# Tuning a minibinder against a chromate resistance protein

The target, a chromate resistance protein from an Acidobacteriota bacterium, presents a chemically mixed site. Arginines and acidic side chains lie among exposed backbone groups, a phenylalanine and a few aliphatic residues. A binder has to cover the nonpolar parts while replacing the water it strips from the polar ones.

Target sequence: MKKQYLNRSWVTRPRPGIDRVSSAWLIRRFIDPNAKFVFSDDPKRHPDAIPFDMFQAGGFGHRGEDCTFENLRKEFAIRDPKVATLAEIIHDADLADEKFGQGEGLGLDRVLIGWAQQGISDEELLRRGMELIDGLYHSSM

Starting minibinder, 93 residues: SILDLGLSDSVELLGWARRNPAELLRSINEVTDPGARARIEELFRQWRAVEAEAERLPGRATPAEAVRLDYQARQLVNRIFHALAEAEREAAQ

The binder meets this site with its N-terminal loop, its first helix and its long fourth helix. Every structure and binding verdict here is computed from a model, and none is measured. Each variant is built on the running best, and its mutations carry forward only if it is predicted to bind better.

## S8->P and A85->L

Binder S8, in the N-terminal loop, hydrogen bonds through its backbone to target R13 and R20 and rests against P14. A85, on helix 4, touches target F55. Together, the mutations leave the binder a much weaker one in prediction. The model finds no reliable bound arrangement, so there are no new contacts to read, and this variant alone cannot assign blame.

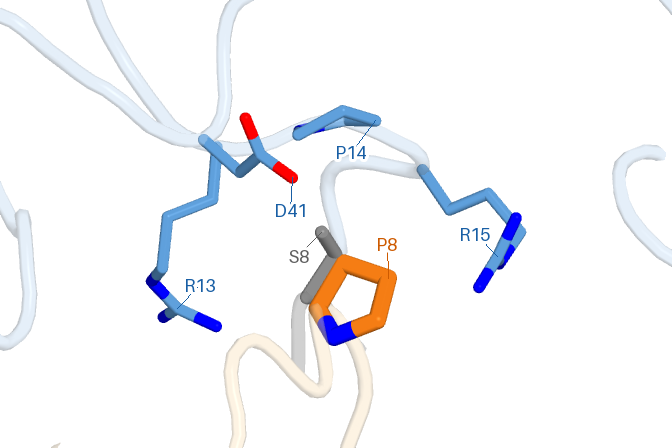
S8->P near target R13, P14, R15 and D41, with the old side chain gray, the new one orange and target residues blue. Dashes in these pictures mark polar contacts in a single prediction; the text goes by what most predictions agree on, which may be fewer bonds.

## E12->Y

Binder E12, on helix 1, forms a salt bridge with target R15. The tyrosine variant is predicted to be a far worse binder than the running best. The ring lies against R15, while binder Y71 gains contact with target R110 and binder R89 leaves target A57. Packing on the arginine seems a poor substitute for pairing with its charge.

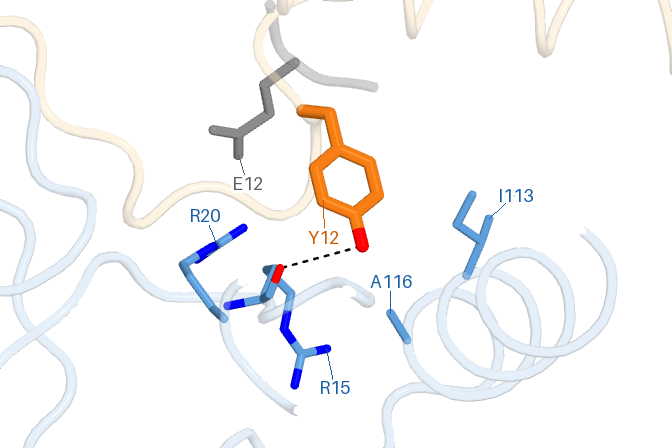
E12->Y with target R15, R20, I113 and A116.

## L13->Y

Binder L13, also on helix 1, packs against target F55. L13->Y is likely a setback for binding. Tyrosine still reaches F55, but binder S8 loses its backbone bond to target R20, and R89 loses target A57. The larger ring may nudge the binder out of position.

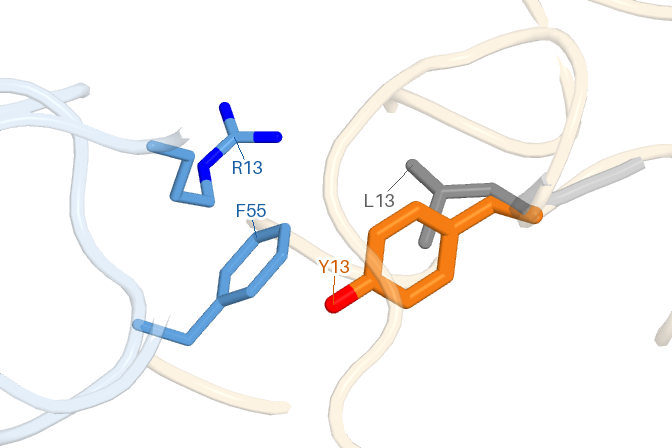
L13->Y beside target R13 and F55.

## E86->I

Binder E86, late in helix 4, lies against target R63 and hydrogen bonds to the backbone of G64. What E86->I does to predicted binding is essentially nothing. Isoleucine packs on target H62 and R63, while binder Y71 trades its bond to target A93 for contact with R110. Added nonpolar contact may offset the lost hydrogen bonds.

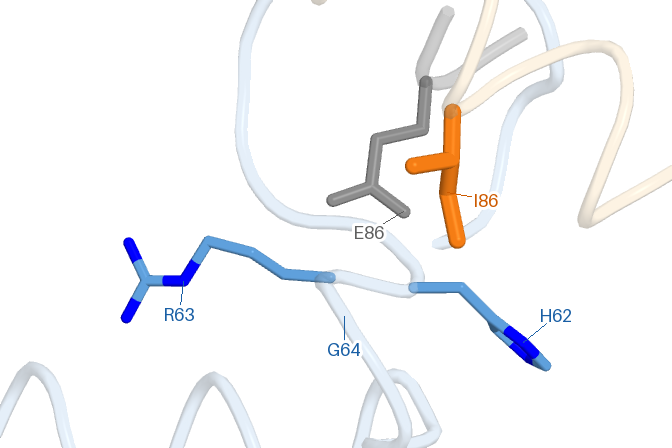
E86->I with target H62, R63 and G64.

## L3->V and N78->E

Binder L3 sits against target F55 and makes a backbone hydrogen bond to Q56. N78, on helix 4, only grazes target H62 and D94. The predicted verdict on this pair is no gain, no loss. The shorter valine hardly reaches its partners. E78 forms a salt bridge with target R13 but also approaches D53 and D94, so attraction and repulsion may cancel.

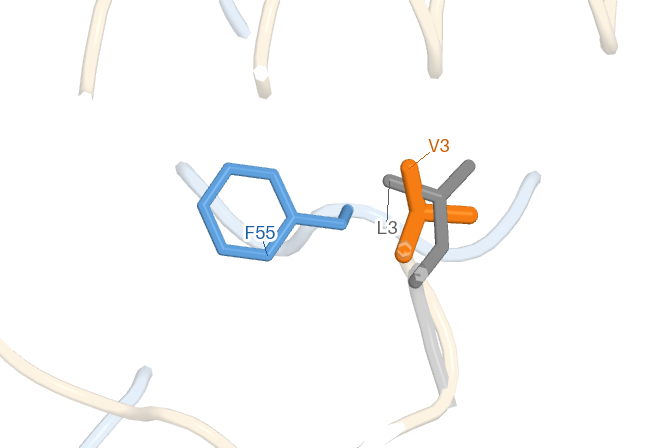
L3->V beside target F55.

## E12->N

This mutation puts a shorter, neutral side chain in place of the binder glutamate that pairs with target R15. Predicted affinity decreases relative to the running best. N12 holds no lasting contact, and binder D9 loses its own salt bridge to R15. L3 loses its bond to target Q56 and R89 leaves A57, though Y71 gains R110. Both replacements of E12 fare poorly, which suggests that an acid suits this spot.

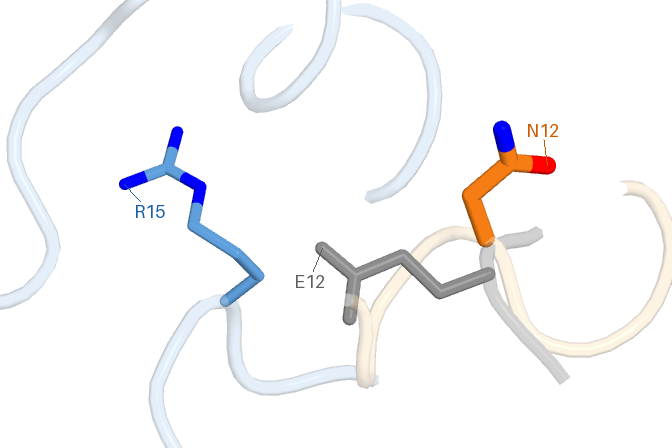
E12->N near target R15.

## Q75->G

Binder Q75, midway along helix 4, hydrogen bonds to the backbone of target A93 and D94 and packs on A96. Q75->G leaves the binder a stronger one in prediction, and this variant becomes the running best.

Glycine only brushes target D94, L95 and A96, and the new contacts appear elsewhere. Binder V11 meets target I113, while S8 bonds to the backbone of P14 and now holds R20 with its side chain instead of its backbone. Glycine usually costs helix stability, but removing the glutamine may let the whole binder seat better.

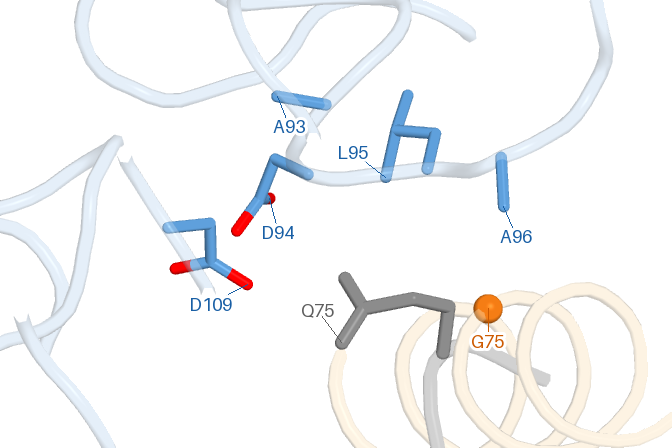
Q75->G facing target A93, D94, L95, A96 and D109.

## R68->Y and H82->Y

Both binder positions are on helix 4, where R68 has no lasting partner and H82 packs against target F55 and H62. The double variant is predicted to be as good a binder as the running best. Y68 hydrogen bonds to target E98. Y82 keeps the ring packing and adds bonds to target R13 and D53. Against that, binder Y71 and N78 lose bonds to target A93 and D94, and R89 nears the like-charged R63, which may cancel the gains.

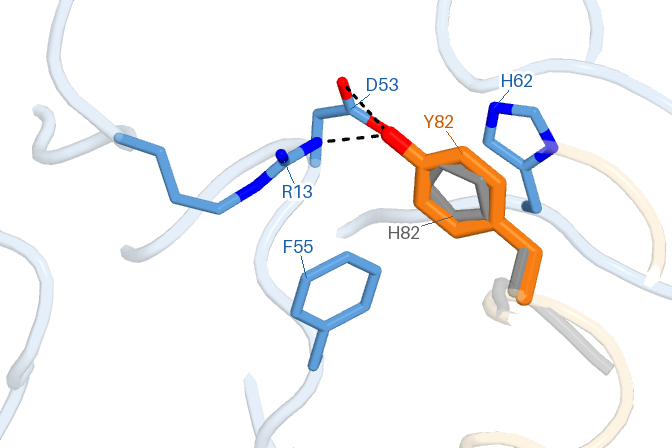
H82->Y among target R13, D53, F55 and H62.

## S8->Q and H82->S

Binder S8 now hydrogen bonds to target R13, P14 and R20, and H82 lies against F55 and H62. This pair is likely a major setback for binding. Q8 scarcely reaches R13 and S82 has no stable partner. Further along helix 4, E86 and R89 lose contacts with target R63 and H62. Both ends of the interface appear to loosen, but the two mutations cannot be separated here.

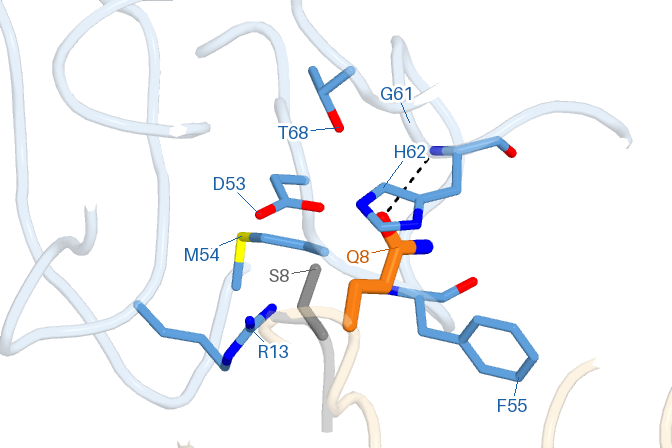
S8->Q, with the old binder overlaid on the new pose, near target R13, D53, M54, F55 and H62.

## H82->A

Here the binder ring that touches target F55 and H62 is removed by itself. What H82->A does to predicted binding is reduce it sharply. Alanine keeps contact with H62 but loses F55, and binder N78 loses its hydrogen bonds to target D94. Since tyrosine is tolerated and both small residues appear in poor variants, position 82 probably needs a ring's bulk to fill this space.

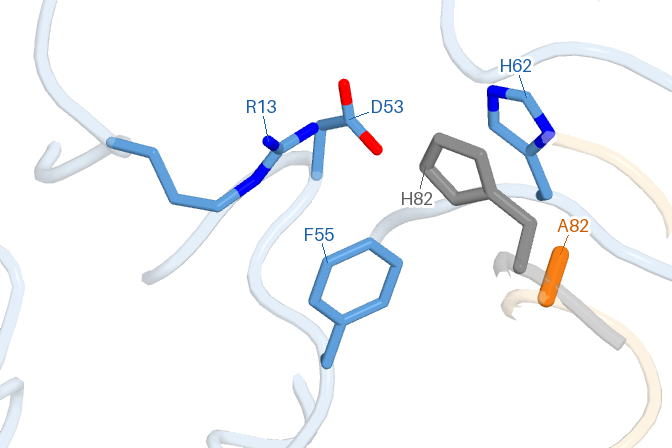
H82->A among target R13, D53, F55 and H62.

## Y71->W and Q72->K

On helix 4, binder Y71 hydrogen bonds to the backbone of target A93 and packs on A93, A96 and L106. Its neighbor Q72 just skims target A96 and E98. This variant is a keeper, predicted to bind better, and it becomes the running best with G75 retained.

Tryptophan preserves the tyrosine's contacts, with its ring NH a plausible hydrogen bond donor, and K72 forms a salt bridge with target E98. A broader ring on the nonpolar patch and a new charge pair could each help, but neither is tested alone.

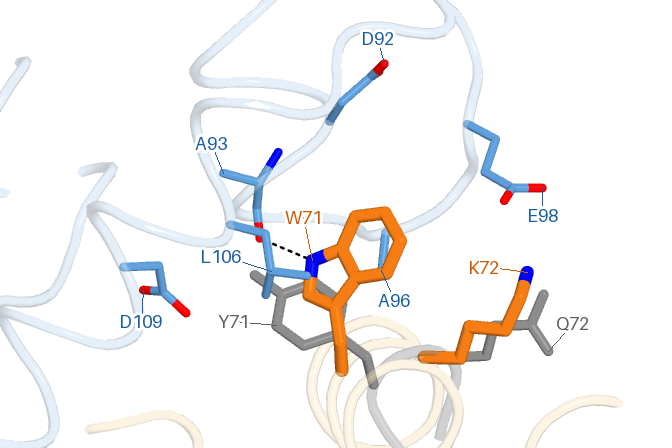
Y71->W and Q72->K with target D92, A93, A96, E98, L106 and D109.

## R18->K and E65->Q

Neither binder R18, on helix 1, nor E65, on helix 4, stays in touch with the target. With both mutated, predicted affinity matches the running best. The new residues find no partners either, as expected of conservative changes outside the interface. Added backbone-mediated bonds from binder S8 to target R20 and from K72 to A96 bring no evident benefit.

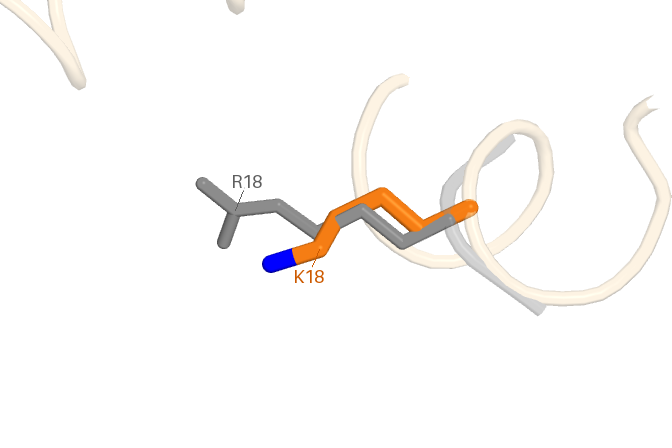
R18->K, with no target residue close enough to draw.

## D9->E and N78->A

Binder D9, in the loop, packs and forms a salt bridge with target R15. N78 hydrogen bonds to the side chain and backbone of target D94. The mutations leave the binder an equally good one in prediction. E9 makes only glancing contacts and A78 has no steady ones. Binder G6 and E12 add contacts with R15, which may compensate.

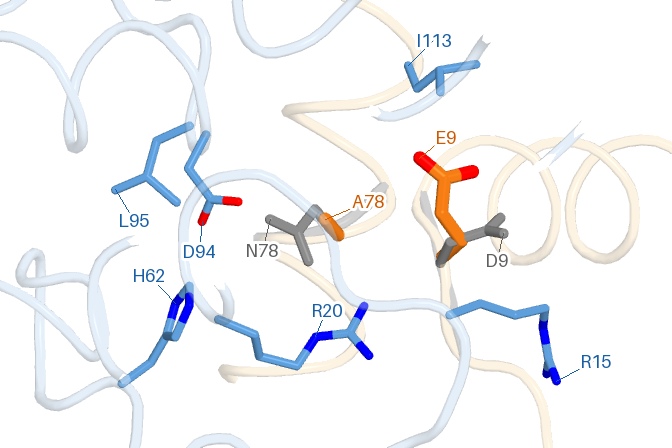
D9->E and N78->A with target R15, R20, H62, D94, L95 and I113.

## L3->M

Binder L3 rests on target F55. The methionine variant is expected to bind as well as the running best. M3 keeps that packing and makes a backbone bond to target Q56, while binder W71 slips off A93. This edge of the interface seems to accept several nonpolar side chains.

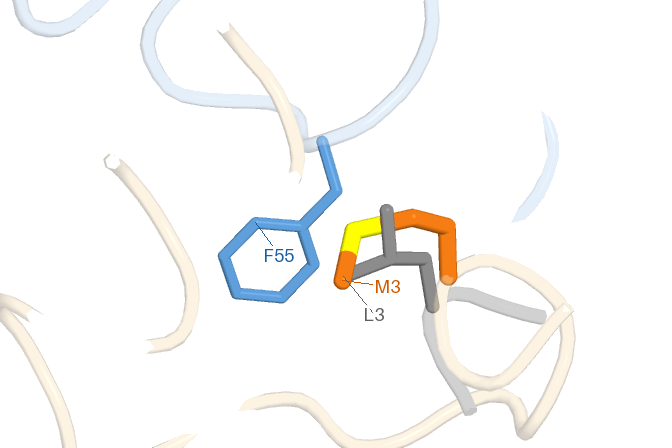
L3->M beside target F55.

## R74->K and A85->N

On helix 4, binder R74 forms a salt bridge with target D109, and A85 touches F55. This pair is likely a wash for binding. Lysine keeps the salt bridge and also meets target I113. Asparagine stays on F55 and bonds to the backbone of Q56. Losses elsewhere, including the hydrogen bond from binder H82 to target H62, may balance these additions.

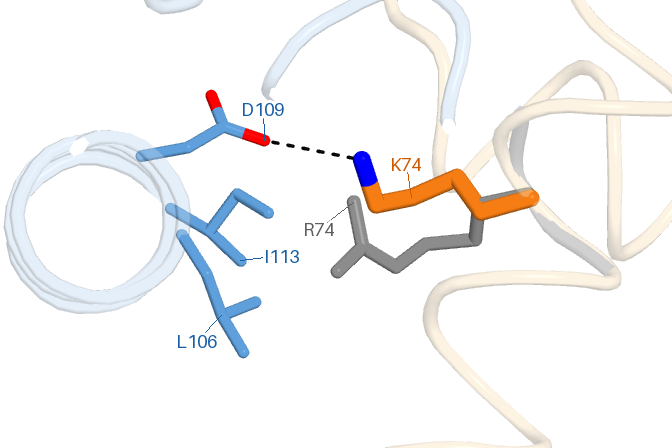
R74->K with target L106, D109 and I113.

## D4->G and S8->T

In the binder's loop, D4 lightly touches target Q56, while S8 engages R13, P14 and R20. These mutations do essentially nothing to predicted binding. G4 makes a backbone bond to Q56, and T8 holds R13 and R20 through its backbone while packing on P14 and R15. Binder H82 gains a bond to target D53, and E12 loses its salt bridge with R15. That bridge can evidently lapse when other contacts shift, so it may not fully explain the earlier E12 results.

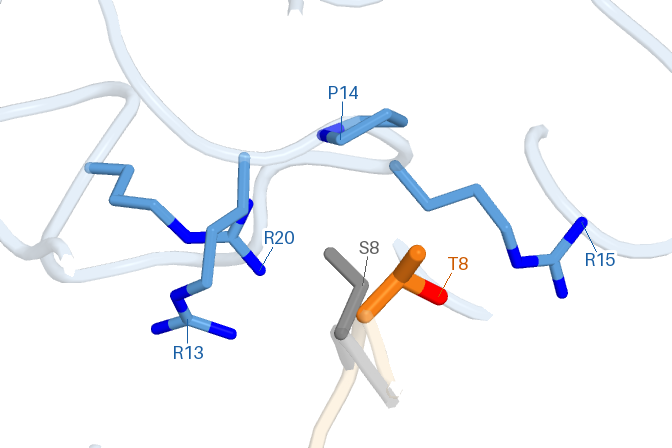
S8->T with target R13, P14, R15 and R20.

## S8->P

Proline now comes alone, replacing the binder serine that bonds to target R13, P14 and R20. The prediction is no gain, no loss. P8 keeps backbone bonds to R13 and R20 and packs on P14 and R15. Proline lacks an amide hydrogen, so its carbonyl presumably does the bonding. This casts suspicion on A85->L in the first variant, although the surrounding design has since changed.

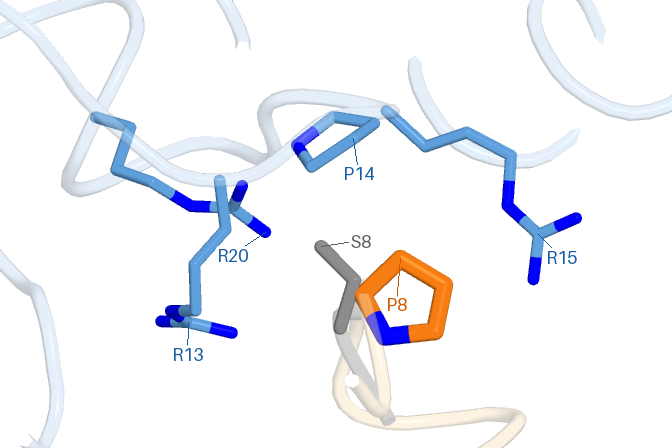
S8->P with target R13, P14, R15 and R20.

## S8->K and L76->E

Binder S8 sits against the target's R13, P14 and R20, while L76, on helix 4, hardly reaches target L95. With both mutated, predicted affinity is level with the running best. K8 makes the same backbone bonds and packing as proline, despite bringing a positive charge near target R15. E76 stays marginal. The backbone at position 8 appears to matter more than its side chain.

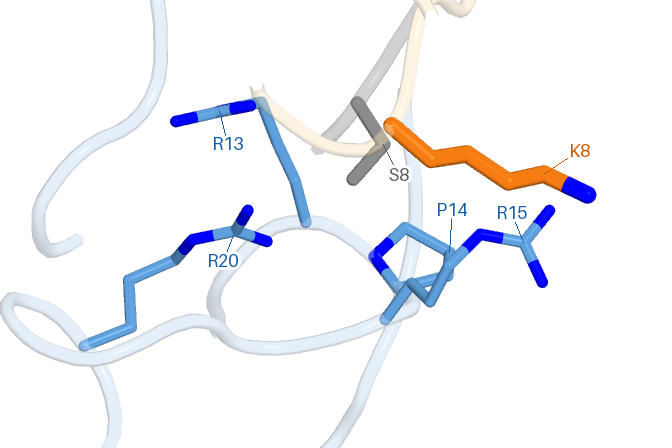
S8->K with target R13, P14, R15 and R20.

## The best design

The overall best carries Y71->W, Q72->K and Q75->G. It is predicted to bind far better than the starting design, and the model is confident in its interface.

Final sequence: SILDLGLSDSVELLGWARRNPAELLRSINEVTDPGARARIEELFRQWRAVEAEAERLPGRATPAEAVRLDWKARGLVNRIFHALAEAEREAAQ

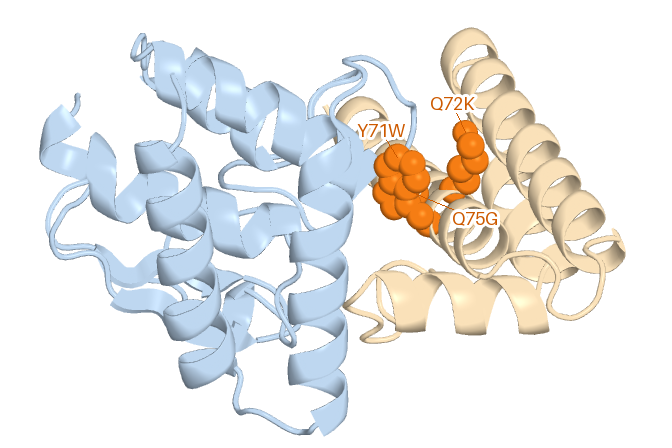
The final complex, with the target pale blue, the binder pale orange and side chains that differ from the start as orange spheres.

## What this target wants

The predictions favor a closely seated helix 4. Near target A93, A96 and L106, they favor a large aromatic at binder position 71 and glycine at 75, with positive side chains at 72 and 74 facing target E98 and D109. The support for W71 and K72 applies to them as a pair.

Target F55 gathers binder L3, L13, F81, H82 and A85 around it. Position 82 is best kept a ring, either histidine or tyrosine, and position 13 does better with leucine than with tyrosine. Position 85 accepts alanine or asparagine, while leucine is suspect.

At the target's arginine-rich patch, the predictions favor glutamate at binder position 12, facing R15, and a backbone at position 8 placed to bond with R13 and R20. Side chains at 3, 8, 78 and 86 have some latitude. The changes to avoid are shrinking residue 82, removing the acid at 12 and putting a bulky ring at 13.